Researcher: The target is the chaperone NapD from Gammaproteobacteria.

Target sequence: MPNDALHIASFLVHVQPEECKTVAQWLAAQPDSEIRAEDPSGKLVVVMESEREGRILDLIDAVQTRPGVLGAALVYHQMLEPGTADEPADSVEQQAPAEGMPT

Starting minibinder sequence: SRNKKKIKRLAVEIMSAAAQLLIKLDNLDDDEKVIEFRQTLMEQMTFLRIAIKVSPEDGGDPGEIIELLEQFLKSLKQMEKSLDKEIEEQKKKQ

Modelled complex:
């Protein structure tokens, strides 16, 4: 089976205030990305989903080439395993949750 | 499935809320209270990352995972309220 875990990441983009609208529109047009917050200093919180972590890193690199972008950096990264929250079709009785696995 | 969509949605909300808390923390002078907020946030995000890696083959219960995520999001929102008060307090000192 492919091990296509879902990666969910938040990253911060810091933009000169006069370019913030343009950069935000560019980010919102990118696949699987969503702007979640903007603060007055021109910091944008972006959340992205991808089955491939490299796509997230590629977007962070690409946004840094946009005019007025002062920086971009990954903030948090969560991976959801392929089987997370899937239940068998046979309605198996639930067990108590196990402790989390080490990373 | 419906549970997987809900877990994904909660994870997105948590990632967003945690990043917004970091922005607020970066705007404050690092006193002992602010350092404690940073440590609490880091510990919660680390625990969350471990907790939601559980798969059905490991006996994970999706309902309990969802409840855990809802509790974490609520905790982050409570931290935000406390942090907003600290922001106002530090503004008064300026």
């Amino acid at each position: 089976m492919p091990n296509d875990a879902l990666h969910i990441a938040s990253f911060l983009v810091h933009v000169q205030p006069e370019e913030c609208k343009t950069v935000a529109q560019w980010l919102a047009a990118q696949p699987d990305s969503e702007i979640r917050a903007e603060d007055p200093s021109g910091k944008l919180v972006v959340v992205m989903e991808s089955e491939r972590e490299g796509r997230i890193l590629d977007l962070i690199d690409a946004v840094q080439t946009r005019p007025g972008v002062l920086g971009a950096a990954l903030v948090y990264h969560q991976m959801l395993e392929p089987g997370t929250a899937d239940e068998p079709a046979d309605s198996v009785e639930q067990q108590a949750p196990a402790e989390g696995m080490p990373t | 499935s419906r549970n997987k969509k809900k877990i994904k949605r909660l994870a997105v909300e948590i990632m967003s809320a945690a990043a917004q808390l970091l922005i607020k923390l970066d705007n404050l002078d690092d006193d002992e209270k602010v350092i404690e907020f940073r440590q609490t946030l880091m510990e919660q995000m680390t625990f969350l990352r471990i907790a939601i890696k559980v798969s059905p083959e490991d006996g994970g219960d999706p309902g309990e995972i969802i409840e855990l995520l809802e509790q974490f999001l609520k905790s982050l929102k409570q931290m935000e309220k406390s942090l907003d008060k600290e922001i106002e307090e530090q503004k008064k000192k300026q």

Modeller: All structures and binding effects here are computed predictions, not measurements.

Researcher: How would you describe the impact on binding of making E13L, I50T, K53G and D61S in the binder?

Modeller: Negative, the prediction says, so the parent sequence stays. Leucine at 13 on helix 1 gives up a salt bridge with target R36, and the binder loses some packing against target L80 and T84. The other mutated positions have little or no contact. The lost charge pair may contribute, but no mutation is tested alone.

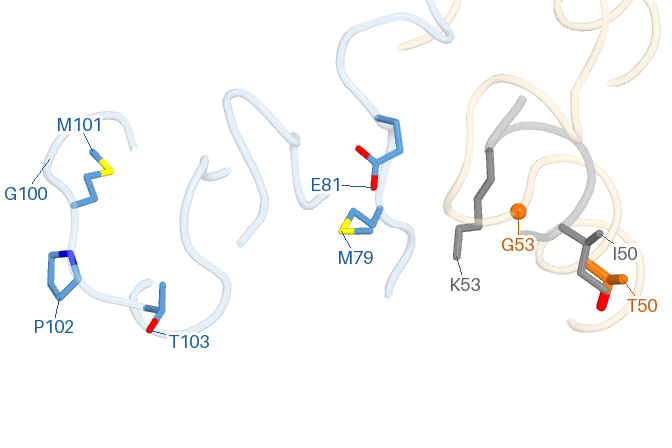
K53G and I50T with target M79, E81 and G100 to T103, showing old side chains in gray, new ones in orange and target residues in blue. Each close-up shows one of several predicted models, with close polar atoms joined by dashes; the text follows the consensus of the predictions, so the two can differ.

Researcher: True or false: the E64D variant binds less tightly than the parent sequence.

Modeller: False; predicted binding is roughly equal, and E64 stays. Neither acidic side chain makes lasting contact with the target from this spot on helix 3.

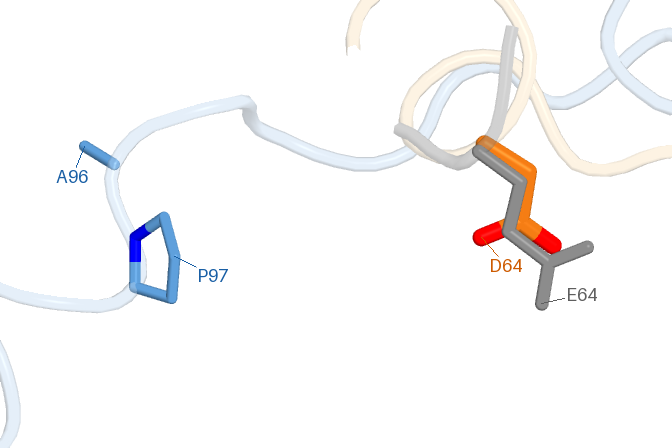
E64D with target A96 and P97.

Researcher: Say we engineer in L22W, I50T, A51K and D61Y. Gain, loss, or no real change?

Modeller: A predicted loss, with no reliable pose, so we drop them. Of these positions only L22 touches the target in the parent, resting on its V75 and Y76. Tryptophan may be too bulky there, though the other mutations could share the blame.

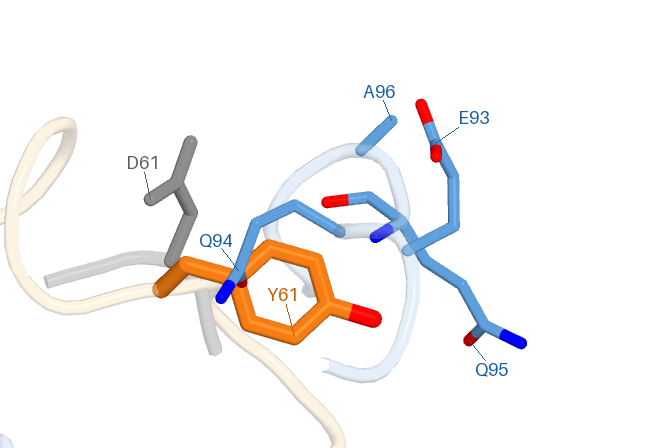
D61Y with target E93, Q94, Q95 and A96, the variant laid onto the earlier design's pose.

Researcher: What does A18L do to binding?

Modeller: It weakens predicted binding and is set aside. The alanine on helix 1 lies against target Y76, and with leucine the binder cannot be placed confidently. I infer that there is little room beside that ring.

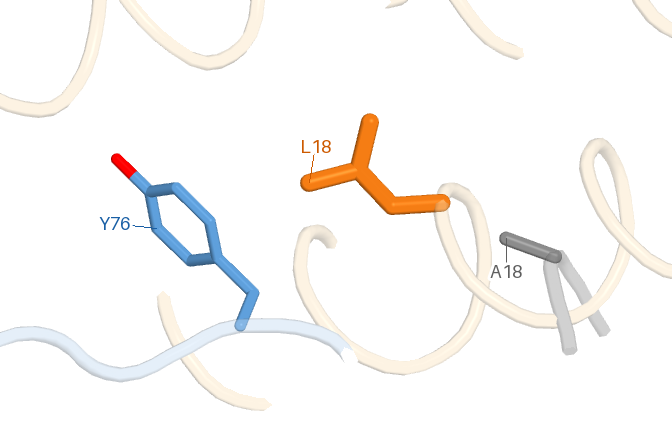
A18L with target Y76.

Researcher: Does V12Q enhance binding?

Modeller: Yes, it enhances predicted binding and joins the parent sequence. Glutamine lies on target V47 as valine does, while bringing a polar amide to a surface that includes target E49. That may suit the site, but the contacts don't explain the gain. Binder E13 even loses its salt bridge with target R36, so that pair seems dispensable.

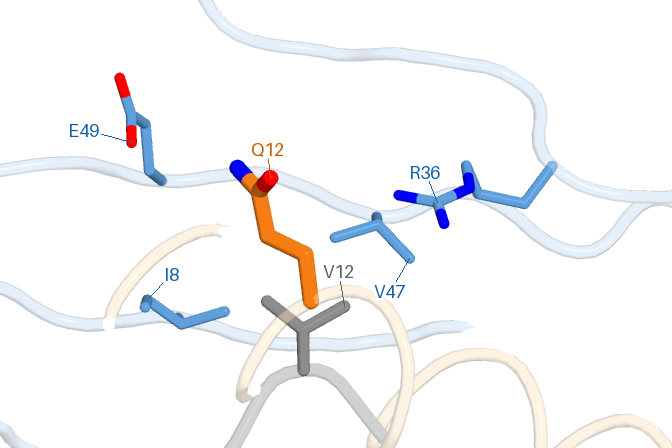
V12Q with target I8, R36, V47 and E49.

Researcher: Evaluate N3E, S16A, N27K and P56Q together: better binder, worse binder, or equivalent?

Modeller: A much better binder by prediction, and all four are carried forward. At the far end of helix 1, N27 only grazes target D39, whereas lysine forms a salt bridge with it. Binder D26 also pairs with target K43, giving complementary charges side by side. On helix 2, Q56 keeps proline's packing on target E81, adds target L80, and hydrogen bonds to the E81 backbone, which proline cannot do. A16 sits against target R36 as serine does, and position 3 stays out of contact. The new polar links are plausible causes, but the credit belongs to the group.

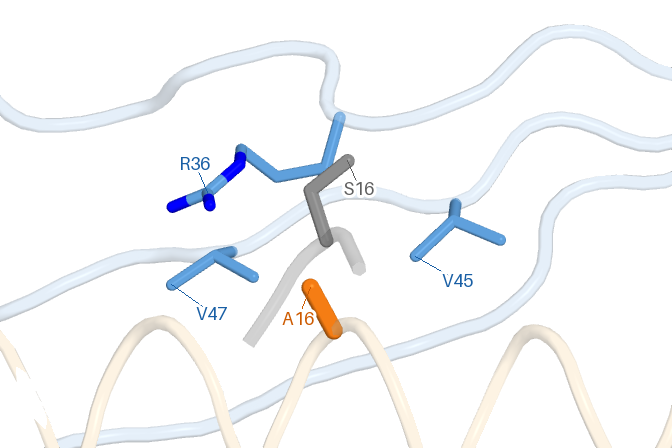
S16A with target R36, V45 and V47.

Researcher: How would M15K, I23E, T46W and I52T affect binding?

Modeller: Very negatively, most likely: the model finds no trustworthy pose, and the parent stands. In the parent, M15 covers target I8, Y76 and Q78, I23 meets target L12, D39 and K43, and I52 rests on target Q78. T46 has no stable partner. Making those hydrophobic contact residues charged or polar probably costs packing, and glutamate at 23 could repel target D39.

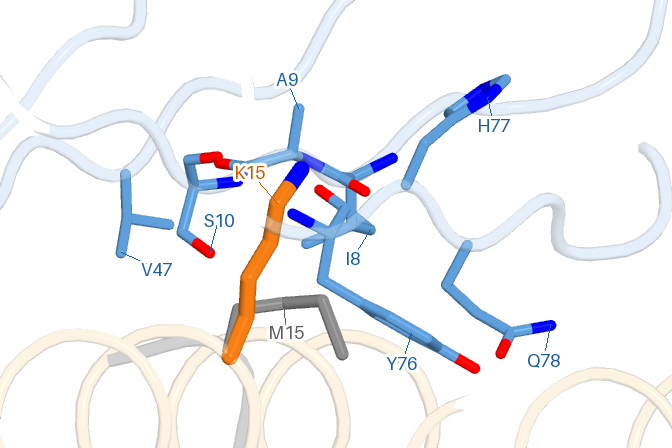
M15K with target I8, S10, V47, Y76 and Q78, the variant laid onto the earlier design's pose.

Researcher: True or false: a variant with K4L, K5R, K8L and L48F binds less tightly than the parent.

Modeller: True, it is predicted to bind far less tightly, and is discarded. Binder K8 packs against target L6 and forms a salt bridge with target E49. Leucine cannot pair with that charge and instead meets target I8 and L80 in a shifted pose. Position 4 loses its hold on target T84, while 5 and 48 have little or no contact either way. The missing salt bridge is my main suspect, though it is not isolated.

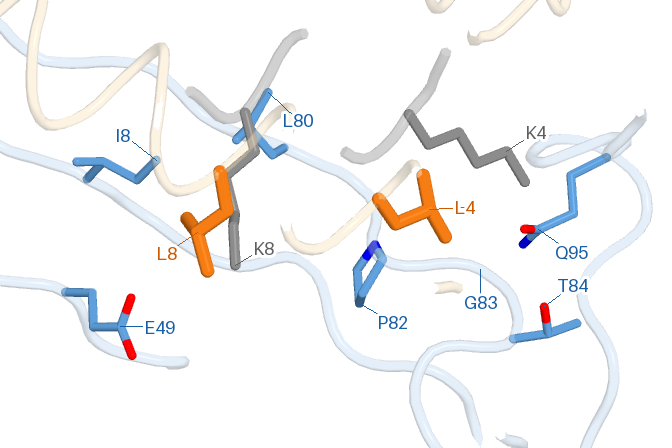
K8L and K4L with target I8, E49, L80, G83 and T84.

Researcher: Say we introduce A16L and Q56H. Gain, loss, or no real change?

Modeller: A large predicted loss, so A16 and Q56 remain. Leucine still meets target R36, but the pose moves and binder Q20 leaves target A37. Histidine keeps the hydrogen bond to the backbone of target E81 but loses target L80. A bigger side chain at 16 may push helix 1 out of place, although histidine could also contribute.

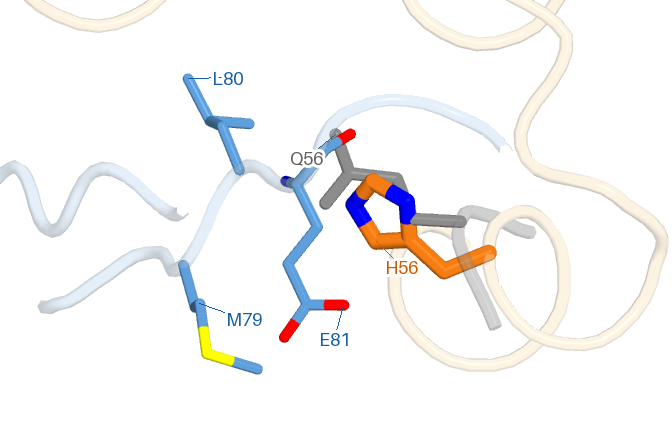
Q56H with target M79, L80 and E81, the old binder laid onto the new pose.

Researcher: What does P62K do?

Modeller: It weakens modelled binding, so we keep proline. Neither residue holds a contact with the target here, yet packing rearranges elsewhere, with binder L22 leaving target V75, for example. Proline may help shape the start of helix 3, but direct contacts don't account for the result.

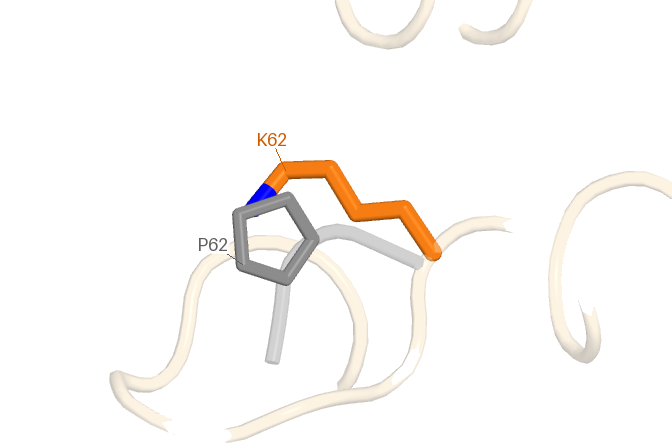
P62K, with no target residue close enough to be drawn.

Researcher: Does A11R enhance binding?

Modeller: No, it sharply reduces predicted binding, leaves no dependable pose, and is rejected. Binder A11 on helix 1 just brushes target I8 and L80. A long, charged arginine probably cannot fit against that hydrophobic patch, so even a lightly touching residue can be tightly constrained.

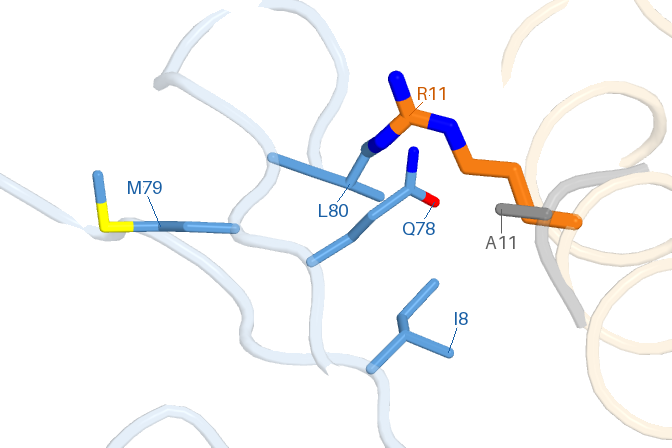
A11R with target I8, Q78, M79 and L80.

Researcher: Evaluate K4V, D26E, M45L and I52L: better, worse, or equivalent?

Modeller: Much worse in the prediction, and the parent is unchanged. Valine at 4 loses target T84. E26 keeps the salt bridge with target K43, L45 stays on target Y76 and adds a backbone hydrogen bond, and L52 stays on target Q78. But the pose shifts, and binder Q12 loses the packing on target I8 and the hydrogen bond to target E49 that it has in the current parent. Mostly conservative swaps can apparently add up to a poorer fit.

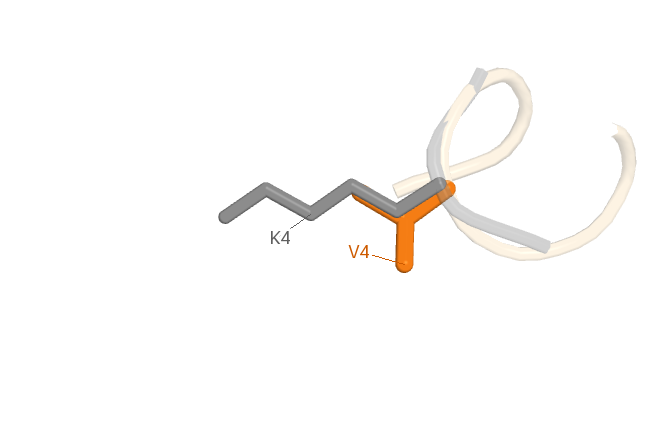
K4V, the old binder laid onto the new pose, with no target residue close enough to be drawn.

Researcher: How would you describe the impact of K4A with M15A?

Modeller: Positive, most likely, and both enter the parent sequence. Position 4 trades target T84 for A85. Alanine at 15 gives up methionine's contacts with target I8 and Q78, but keeps target Y76 and the backbone hydrogen bond to target S10, against which it now packs. Binder I14 gains target Y76, A19 gains target L12, and S1 hydrogen bonds to target E87. Smaller side chains may let helix 1 settle closer, though this step cannot separate the two mutations.

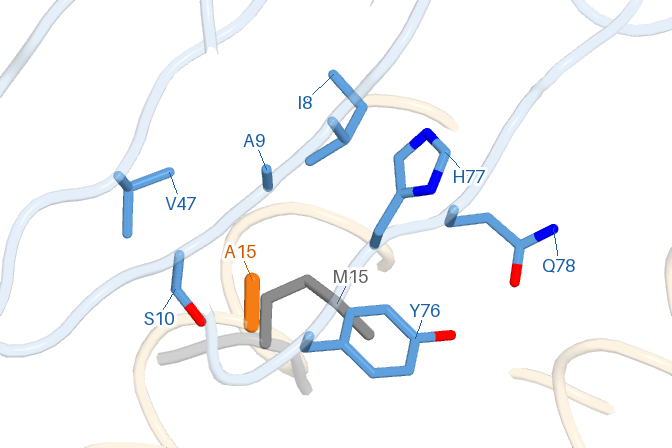
M15A with target I8, S10, V47, Y76 and Q78.

Researcher: True or false: the variant with L48E and Q56N binds less tightly than the parent.

Modeller: False; computed binding is about equal, and we keep the parent. Glutamate at 48 on helix 2 retains leucine's packing on target Y76 and adds hydrogen bonds to target Y76 and Q78. The shorter asparagine still touches target E81 but loses the hydrogen bonds Q56 now makes to target T84 and the backbone of M79 and E81. The effects may cancel, or both may be small.

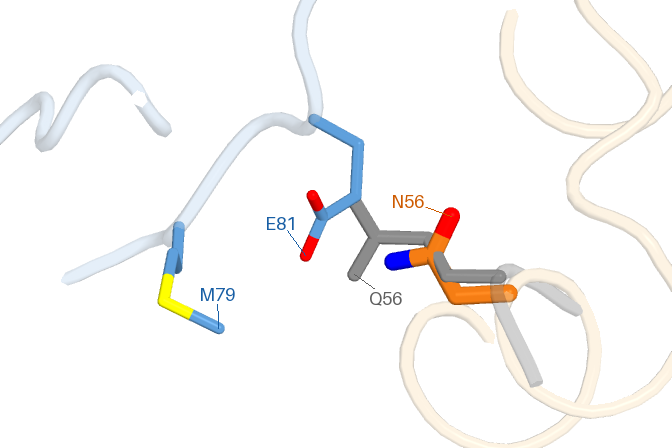
Q56N with target M79 and E81, the old binder laid onto the new pose.

Researcher: Say we engineer in L22E, I23Y, M45D and I52L. Gain, loss, or no real change?

Modeller: A heavy loss is predicted, so none is kept. Glutamate at 22 stays on target V75 but loses L12, and leucine at 52 only skims target Q78. Y23 and D45 keep their positions' old partners and add hydrogen bonds to target D39 and Y76, respectively. Those bonds don't rescue the design, perhaps because stripping water from carboxylates at 22 and 45 is costly on a hydrophobic surface.

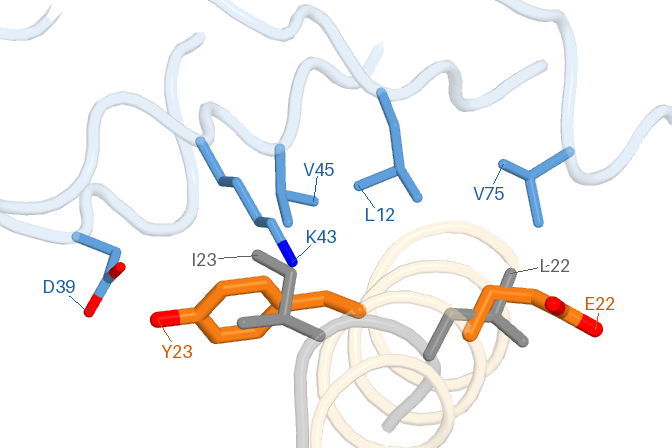
I23Y and L22E with target L12, D39, K43, V45 and V75.

Researcher: What does K8R do to binding?

Modeller: Nothing notable; predicted binding holds steady, and lysine stays. Arginine preserves the salt bridge with target E49 and the packing on target L6 and I8. It adds a hydrogen bond to the backbone of target A85, while binder S1 loses one to target E87. Either long, positive side chain seems to serve.

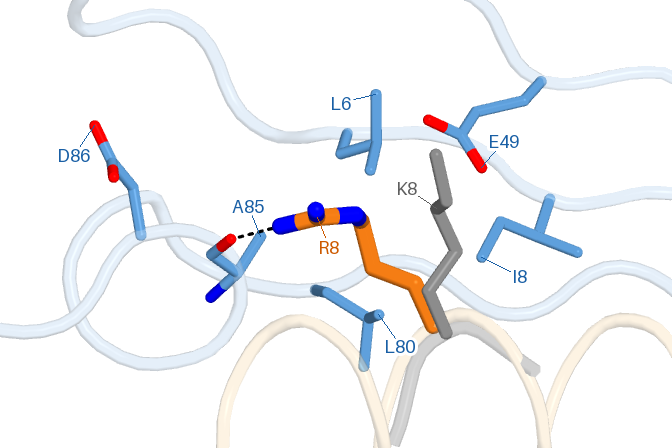
K8R with target L6, I8, E49, L80 and A85.

Researcher: Does combining A15V and I52R enhance binding?

Modeller: No, it greatly reduces predicted binding, and we leave both out. Valine keeps alanine's contacts and adds target V47, while arginine leaves target Q78 for L80 and a hydrogen bond to the M79 backbone. The pose shifts, and binder A4 and I14 lose target A85 and Y76. Valine's branching close to the helix may fit worse than either alanine or flexible methionine, but arginine could equally be responsible.

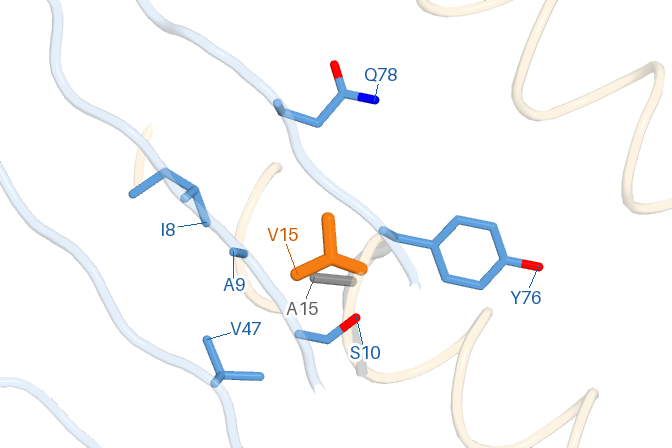
A15V with target I8, S10, V47, Y76 and Q78.

Researcher: Which design comes out best, and what does this target want?

Modeller: The best carries N3E, K4A, V12Q, M15A, S16A, N27K and P56Q. It has a confidently modelled interface and is predicted to bind far better than the start.

Final sequence: SREAKKIKRLAQEIAAAAAQLLIKLDKLDDDEKVIEFRQTLMEQMTFLRIAIKVSQEDGGDPGEIIELLEQFLKSLKQMEKSLDKEIEEQKKKQ

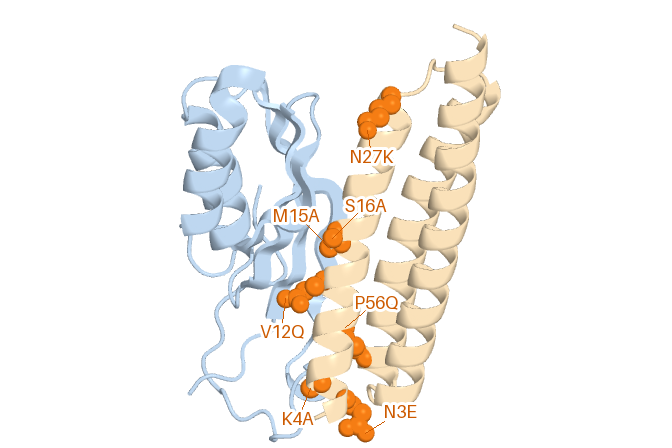
The whole final complex, with the target pale blue, the binder pale orange and side chains that differ from the start as orange spheres.

Modeller: The predictions favor helix 1 lying close against the target's strands, with small residues at binder positions 11, 15, 16 and 18. Hydrophobic L22 and I23 cover the patch around target L12, while M45 and I52 on helix 2 rest on target Y76 and Q78. Around that core, they favor lysine or arginine at 8 and glutamine at 12 facing target E49, with D26 and K27 opposite target K43 and D39. Q56 reaches the target backbone around E81, although asparagine is tolerated alongside L48E.

They disfavor bulk at 11 and 18 and lysine in place of P62, each shown by a single mutation. Combined mutations also suggest avoiding bulk at 16, charge at 15, 22, 23 or 45, removal of the charge at 8, and replacement of I52. Extra hydrogen bonds do not reliably improve predicted binding when the packing suffers.